Shaping a minibinder against a DUF4232 protein

Our starting design is a small helical binder of 69 residues, set against the strands and neighbouring loops of a DUF4232 domain-containing protein from an uncultured Jatrophihabitans species.

The target: MSSAAPRSTCTNVTVRVIRGSAAQGIEFAALQFSNAGKKACELYGYPMATLRLQGKQIGTPAQPATTATSAMKLAPGGTAESRLVDYVSCQAPLSDSVRVVVPGSTIHTVRPAQLRACVLRVGKLGQPE

The starting binder: NFPHLYKDILKFFMSPNRDKPLSEGEFDRIRKFLKTQSRKELRDMKKVFEVFDSDNAKRIVKIIKELLA

Here is the predicted structure of the unmutated complex.
Amino acid sequence: MSSAAPRSTCTNVTVRVIRGSAAQGIEFAALQFSNAGKKACELYGYPMATLRLQGKQIGTPAQPATTATSAMKLAPGGTAESRLVDYVSCQAPLSDSVRVVVPGSTIHTVRPAQLRACVLRVGKLGQPE
Amino acid sequence: NFPHLYKDILKFFMSPNRDKPLSEGEFDRIRKFLKTQSRKELRDMKKVFEVFDSDNAKRIVKIIKELLA
């Protein structure tokens, strides 16, 4: 199987969203993707992240913050992290959740998250802090 | 104290012009601002700037690392 393939090979992924705070007017959340399968696998691409409030989408999906290639190999139990940055430049309502699509995959989940849908960027995959 | 500067920096990185090279004078202002921040604030800002993979952002991260050293 080629490492250059565009689709992710991870089929059993758990998603966690860990909200952080970085100074006044900037919010962020760590999007963590863990390989819950028994075999090593790869994630390719950027996650999709769209804020929700009371079952409805608010705002547009987060845009990649970079054009860099985003890819990470995960051993069983391994975790990749992408950071979702929320620059609060408007008075959008605060979300109650985020819909996260696993990079290069159709696997998705909705998790609690309080962010504003003003300007959202999502970073490439990296090691968790 | 530079209450506007952090927001202006982030607005720049959210804009289409984020790859336009910042001047040495602009980096000097950013460094002075970062020196006024606590270690916790610097660590959190580092996490935010690491999301942006531009030469400008990388240089800001390097400055933060130097201040945390």

The binder's first helix lays Tyr6 and Leu10 against the target's Ile26, and Lys11 and Met14 against its Tyr87. From the third helix, Lys47, Val48 and Val51 cover the target's Phe28, Arg83 and Val85, while Glu50 forms a salt bridge with Arg83. Just beyond, the binder's Phe52 and Asp53 meet the target's Ala65 and Thr66.

Every structure and every change in binding we discuss is computed, not measured. Each mutant is compared with the parent, meaning the best design so far, and each replacement is in the binder.

1. We begin with Pro3Lys, whose predicted binding is stronger than the parent's. In the loop before the first helix, proline makes no lasting contact, and lysine only grazes the target's Gln24. Elsewhere, the binder's Tyr6 settles against Gln24 and its Asp44 gains a hydrogen bond to the target's Ser21, so the benefit may be indirect. This mutant becomes the parent.

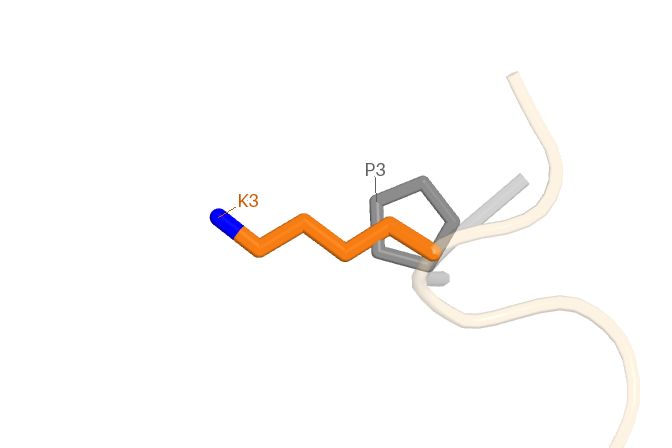
Pro3Lys, with no target residue near enough to draw; close-ups show the old side chain in gray, the new in orange and target residues in blue. Here and below, any dashes link polar atoms that lie close in one sampled model; the text follows the consensus of the predictions, so the two can differ.

2. Lys7Ala is predicted to make a much poorer binder than the parent. The long lysine side chain on the first helix lies against the target's Tyr87, which alanine scarcely reaches. In this setting, at least, the lost contact seems to go uncompensated.

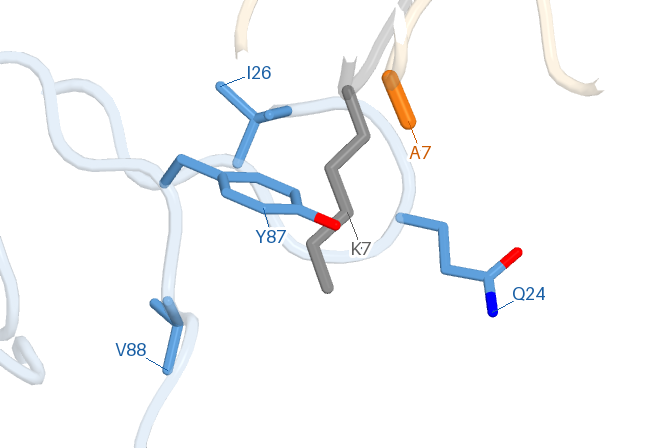
Lys7Ala with the target's Gln24, Ile26, Tyr87 and Val88.

3. Lys47Leu leaves the modelled hold on the target far looser. Both residues sit against the target's Phe28, Arg83 and Glu129, and both keep a backbone hydrogen bond to Arg83. Leucine gives up a positive charge near Glu129, but the contacts themselves do not explain the drop.

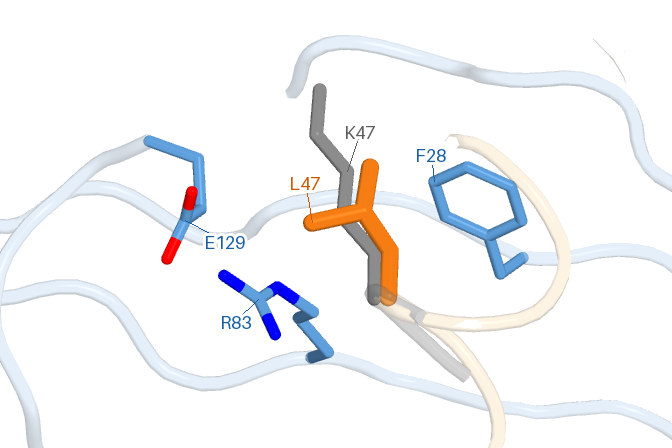
Lys47Leu with the target's Phe28, Arg83 and Glu129.

4. Relative to the parent, Asp44Gly is expected to bind far worse. On the third helix, aspartate hydrogen-bonds to the target's Ser21 and leans against its Phe28. Glycine has no side chain to do either, and its flexibility may also weaken the helix.

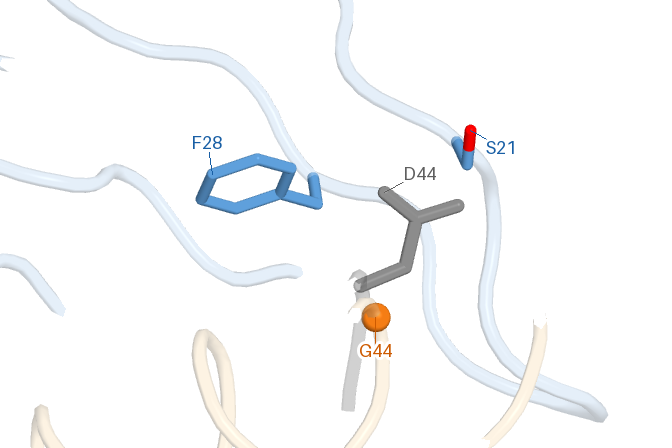
Asp44Gly with the target's Ser21 and Phe28.

5. With Asp44Gln, predicted affinity falls sharply. The longer, neutral glutamine rests against the target's Ala22 instead of engaging Ser21 and Phe28. The binder's Met14 and Arg18 gain hydrogen bonds to the target's Arg121 and Ala65, respectively, but these apparently cannot make up for the aspartate.

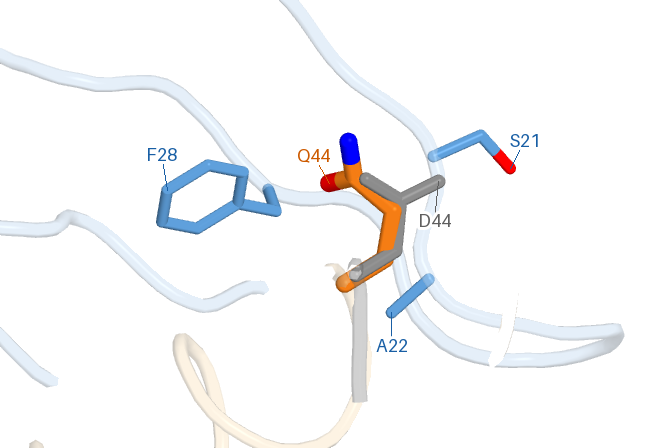
Asp44Gln with the target's Ser21, Ala22 and Phe28.

6. In the Asp44Glu mutant, computed recognition of the target is poorer. Glutamate stays with the target's Ser21, now bonding to its backbone, but loses Phe28. The penalty is milder than with glycine or glutamine, which suggests that an acid suits this spot and that its length matters too. The parent keeps Asp44.

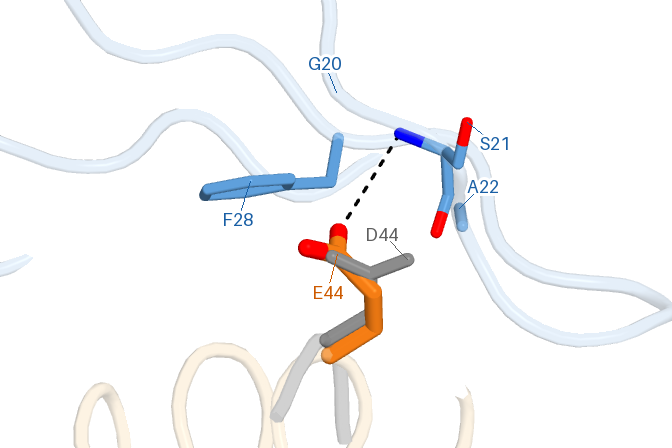
Asp44Glu with the target's Gly20, Ser21, Ala22 and Phe28.

7. Next comes Glu50Leu, and its predicted binding is much weaker than the parent's. Leucine lies against the target's Arg83 and Glu129 but cannot form the salt bridge that glutamate makes with Arg83. The binder also loses the hydrogen bond from Asp44 and the contact from Lys7. A greasy side chain is probably a poor match for this charged patch.

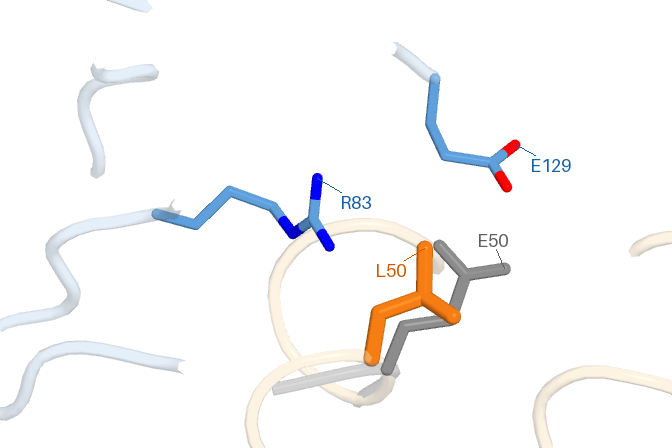
Glu50Leu with the target's Arg83 and Glu129.

8. Against the parent, Tyr6Glu is predicted to give a poorer binder. The tyrosine ring covers the target's Gln24 and Ile26, whereas the glutamate is left with a backbone hydrogen bond to Gln24. The binder's Lys7 and Asp44 also lose interactions. The hydrophobic Ile26 likely prefers a ring to a charge as its neighbour.

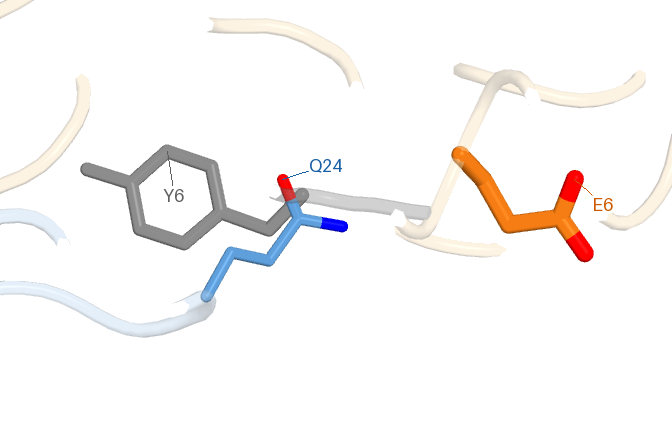
Tyr6Glu with the target's Gln24, the old binder laid onto the new pose.

9. Phe33Asp loosens the predicted grip on the target. This phenylalanine, on the second helix, only brushes the target's Gln24, and aspartate makes no steady contact. Yet the binder's Tyr6 comes away from the target's Ile26, so Phe33 may help to position the first helix.

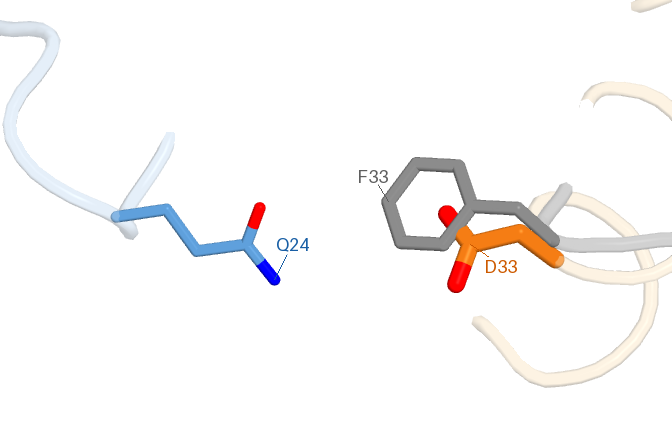
Phe33Asp with the target's Gln24.

10. Asp53Thr is expected to bind worse than the parent. Either side chain in this binder loop touches the target's Thr66, so the local contacts say little, although a negative charge is removed. Farther away, the binder's Tyr6 leaves the target's Gln24, and its Asp44 loses the bond to Ser21.

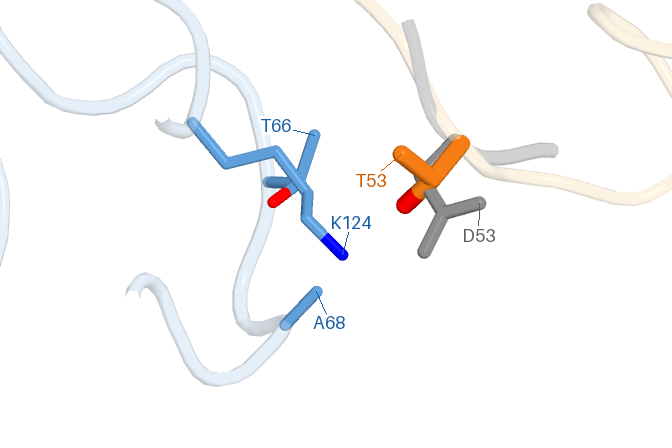
Asp53Thr with the target's Thr66, Ala68 and Lys124.

11. With Arg18Gln/Lys40Phe/Glu50Asp/Phe52Tyr, modelled affinity decreases. Positions 18 and 40 give up glancing contacts with the target's Ala65 and Ser21. Asp50 preserves the salt bridge to the target's Arg83 but sits near the like charge of Glu129, and Tyr52 still meets Ala65. Along the first helix, contacts with the target's Ile26, Tyr87 and Arg121 are lost. We cannot assign the cost to any one replacement.

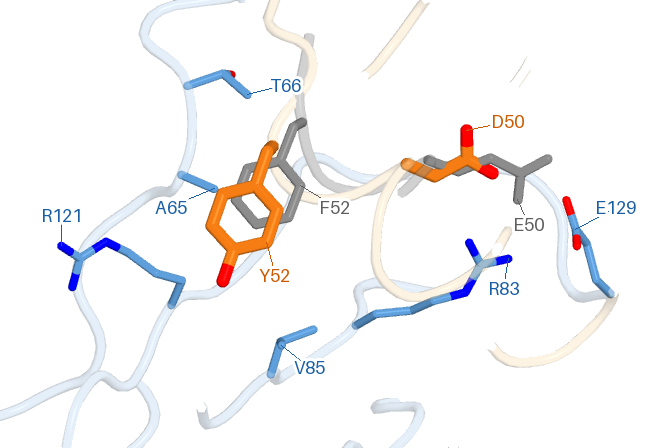
Phe52Tyr and Glu50Asp with the target's Ala65, Thr66, Arg83, Val85, Arg121 and Glu129.

12. In the Tyr6His/Lys7Arg/Phe33Glu/Val51Ala mutant, predicted recognition is far poorer. The binder cannot be placed reliably, so there are no new contacts to read. In the parent, Tyr6 and Lys7 cover the target's Ile26 and Tyr87, and Val51 covers its Arg83 and Val85. Disturbing both contacting helices at once may be too much, but no single culprit is isolated.

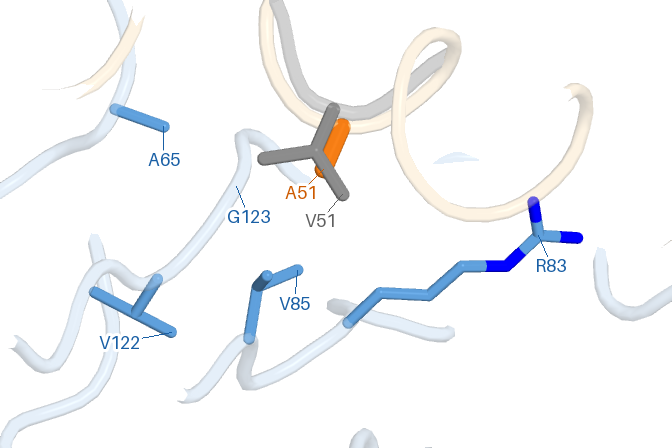
Val51Ala with the target's Ala65, Arg83, Val85, Val122 and Gly123.

13. For Arg18Leu, computed binding is weaker than the parent's. The arginine, in a binder loop, just skims the target's Ala65, and leucine finds no steady partner. The binder's Phe52 gains contact with the target's Arg121, while its Asp44 loses the bond to Ser21. These shifts offer no clear explanation.

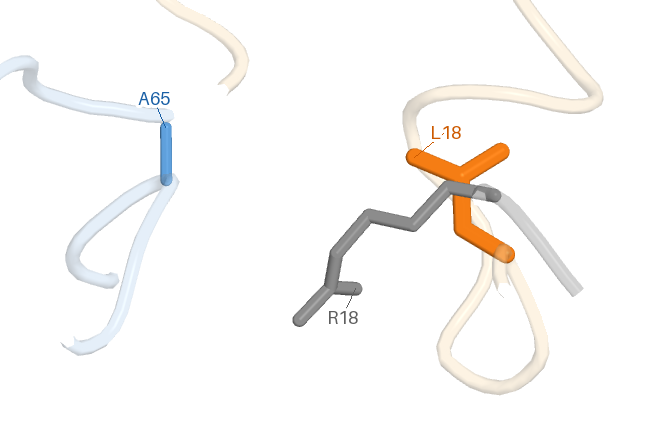
Arg18Leu with the target's Ala65.

14. Lys11Phe is predicted to leave us with a much poorer binder. Both side chains lie against the target's Tyr87, and pairing aromatic rings brings no evident reward. Meanwhile, the binder's Tyr6 and Asp44 lose their interactions with the target's Gln24 and Ser21. Perhaps the stiff ring changes how the binder seats in this background.

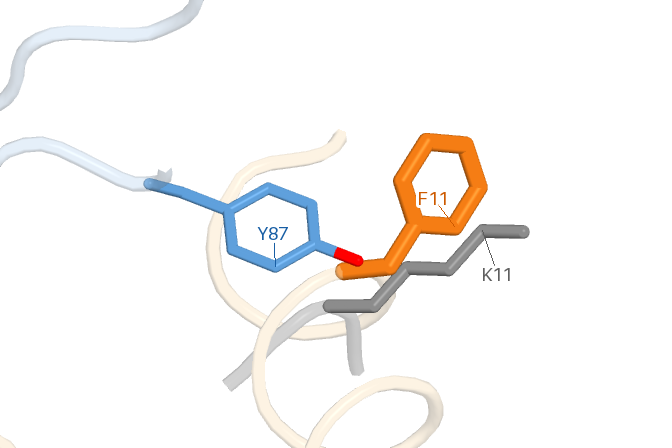
Lys11Phe with the target's Tyr87.

15. Leu10Val tightens the predicted hold on the target. The smaller valine retains leucine's contacts with the target's Ile26 and Tyr87, and the binder's Met14 gains a backbone hydrogen bond to Arg121. Less bulk may let the first helix sit more comfortably. That bond also appears in the Asp44 mutants, so it is no guarantee of improvement. The parent now carries Pro3Lys/Leu10Val.

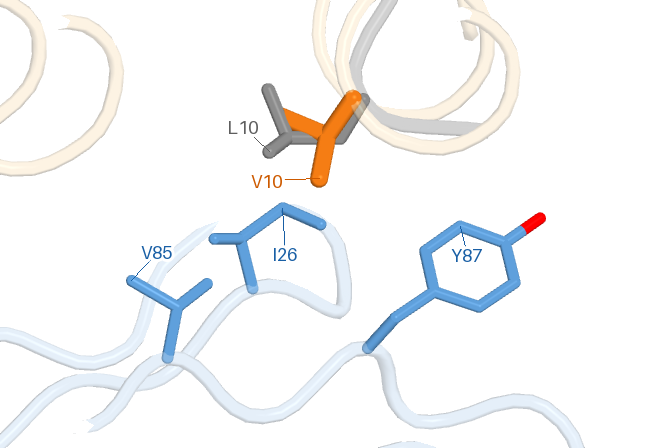
Leu10Val with the target's Ile26, Val85 and Tyr87.

16. Relative to this parent, Lys7Ala/Lys11Tyr/Asn17Asp/Lys47Leu is expected to bind better. Ala7 gives up lysine's contact with the target's Gly25 and its bond to the Val88 backbone, but nestles against Ile26 and Tyr87. Tyr11 keeps the contact with Tyr87, and position 17 stays clear of the target. Leu47 retains the target's Phe28 and Arg83 and adds Glu129. Remember that Lys7Ala and Lys47Leu each fare far worse alone in the earlier parent. Their effects appear to depend on the surrounding sequence, and no single replacement can take the credit. All four are carried forward.

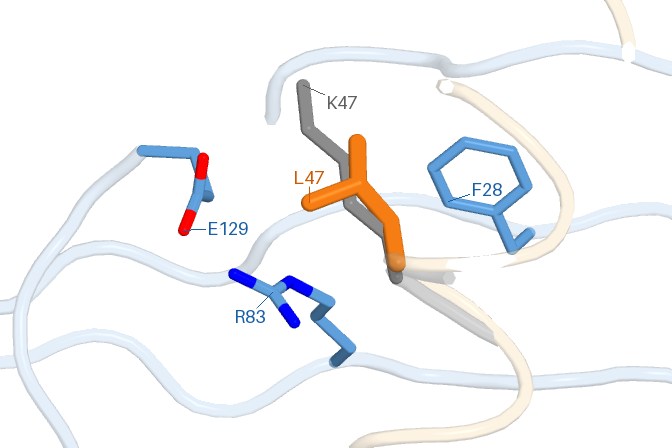
Lys47Leu with the target's Phe28, Arg83 and Glu129.

17. With Asp44Glu in this new parent, predicted affinity decreases. Aspartate here touches the target's Ser21 and Phe28, and glutamate keeps both while adding a hydrogen bond to Ser21. The contacts therefore do not account for the loss, though the longer side chain may be harder to accommodate. Asp44 stays.

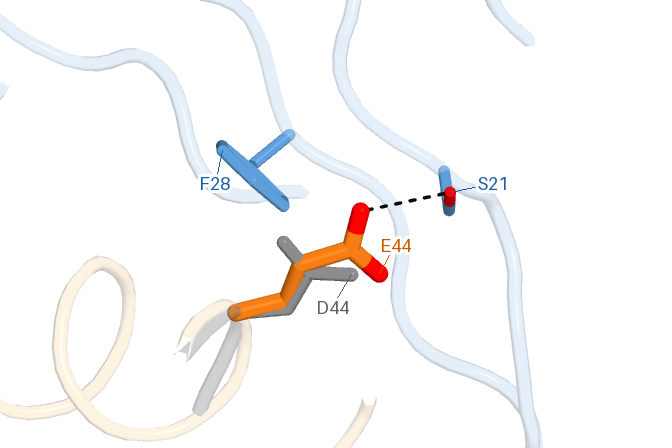
Asp44Glu with the target's Ser21 and Phe28.

The best design overall is Pro3Lys/Lys7Ala/Leu10Val/Lys11Tyr/Asn17Asp/Lys47Leu. It is predicted to bind far better than the start, with a confidently modelled interface.

Its sequence: NFKHLYADIVYFFMSPDRDKPLSEGEFDRIRKFLKTQSRKELRDMKLVFEVFDSDNAKRIVKIIKELLA

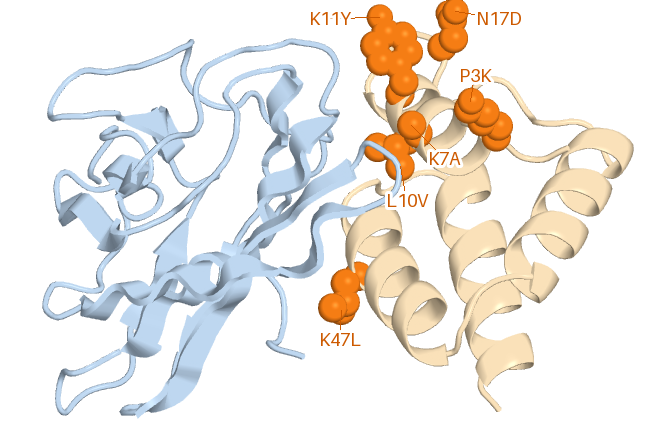
The whole final complex, with the target in pale blue, the binder in pale orange and the side chains that differ from the start as orange spheres.

So what does this target want? The predictions favor nonpolar cover for its Ile26, Phe28, Val85 and Tyr87. On the binder's first helix, that means a ring at position 6 and a compact valine at 10. Met14, never varied here, reaches the target's Val85, Tyr87, Val119 and Arg121. On the third helix, Val48 and Val51 complete the cover. Ala7, Tyr11 and Leu47 are favored as a set, together with Asp17 and in the presence of Val10.

Around that patch, the predictions favor acids on the binder: a short aspartate at 44 beside the target's Ser21 and Phe28, glutamate at 50 for its Arg83, and aspartate at 53, which in the final model pairs with its Lys124. At the margins, they favor Lys3, Arg18 and Phe33, although these hardly touch the target.

They argue against lengthening or neutralizing Asp44, trading the Glu50 salt bridge for a hydrophobic contact, or putting an acid at 6 or 33. They also caution against changing the lysines at 7, 11 and 47 in isolation, since a replacement that costs predicted affinity alone can belong to a combination that gains it.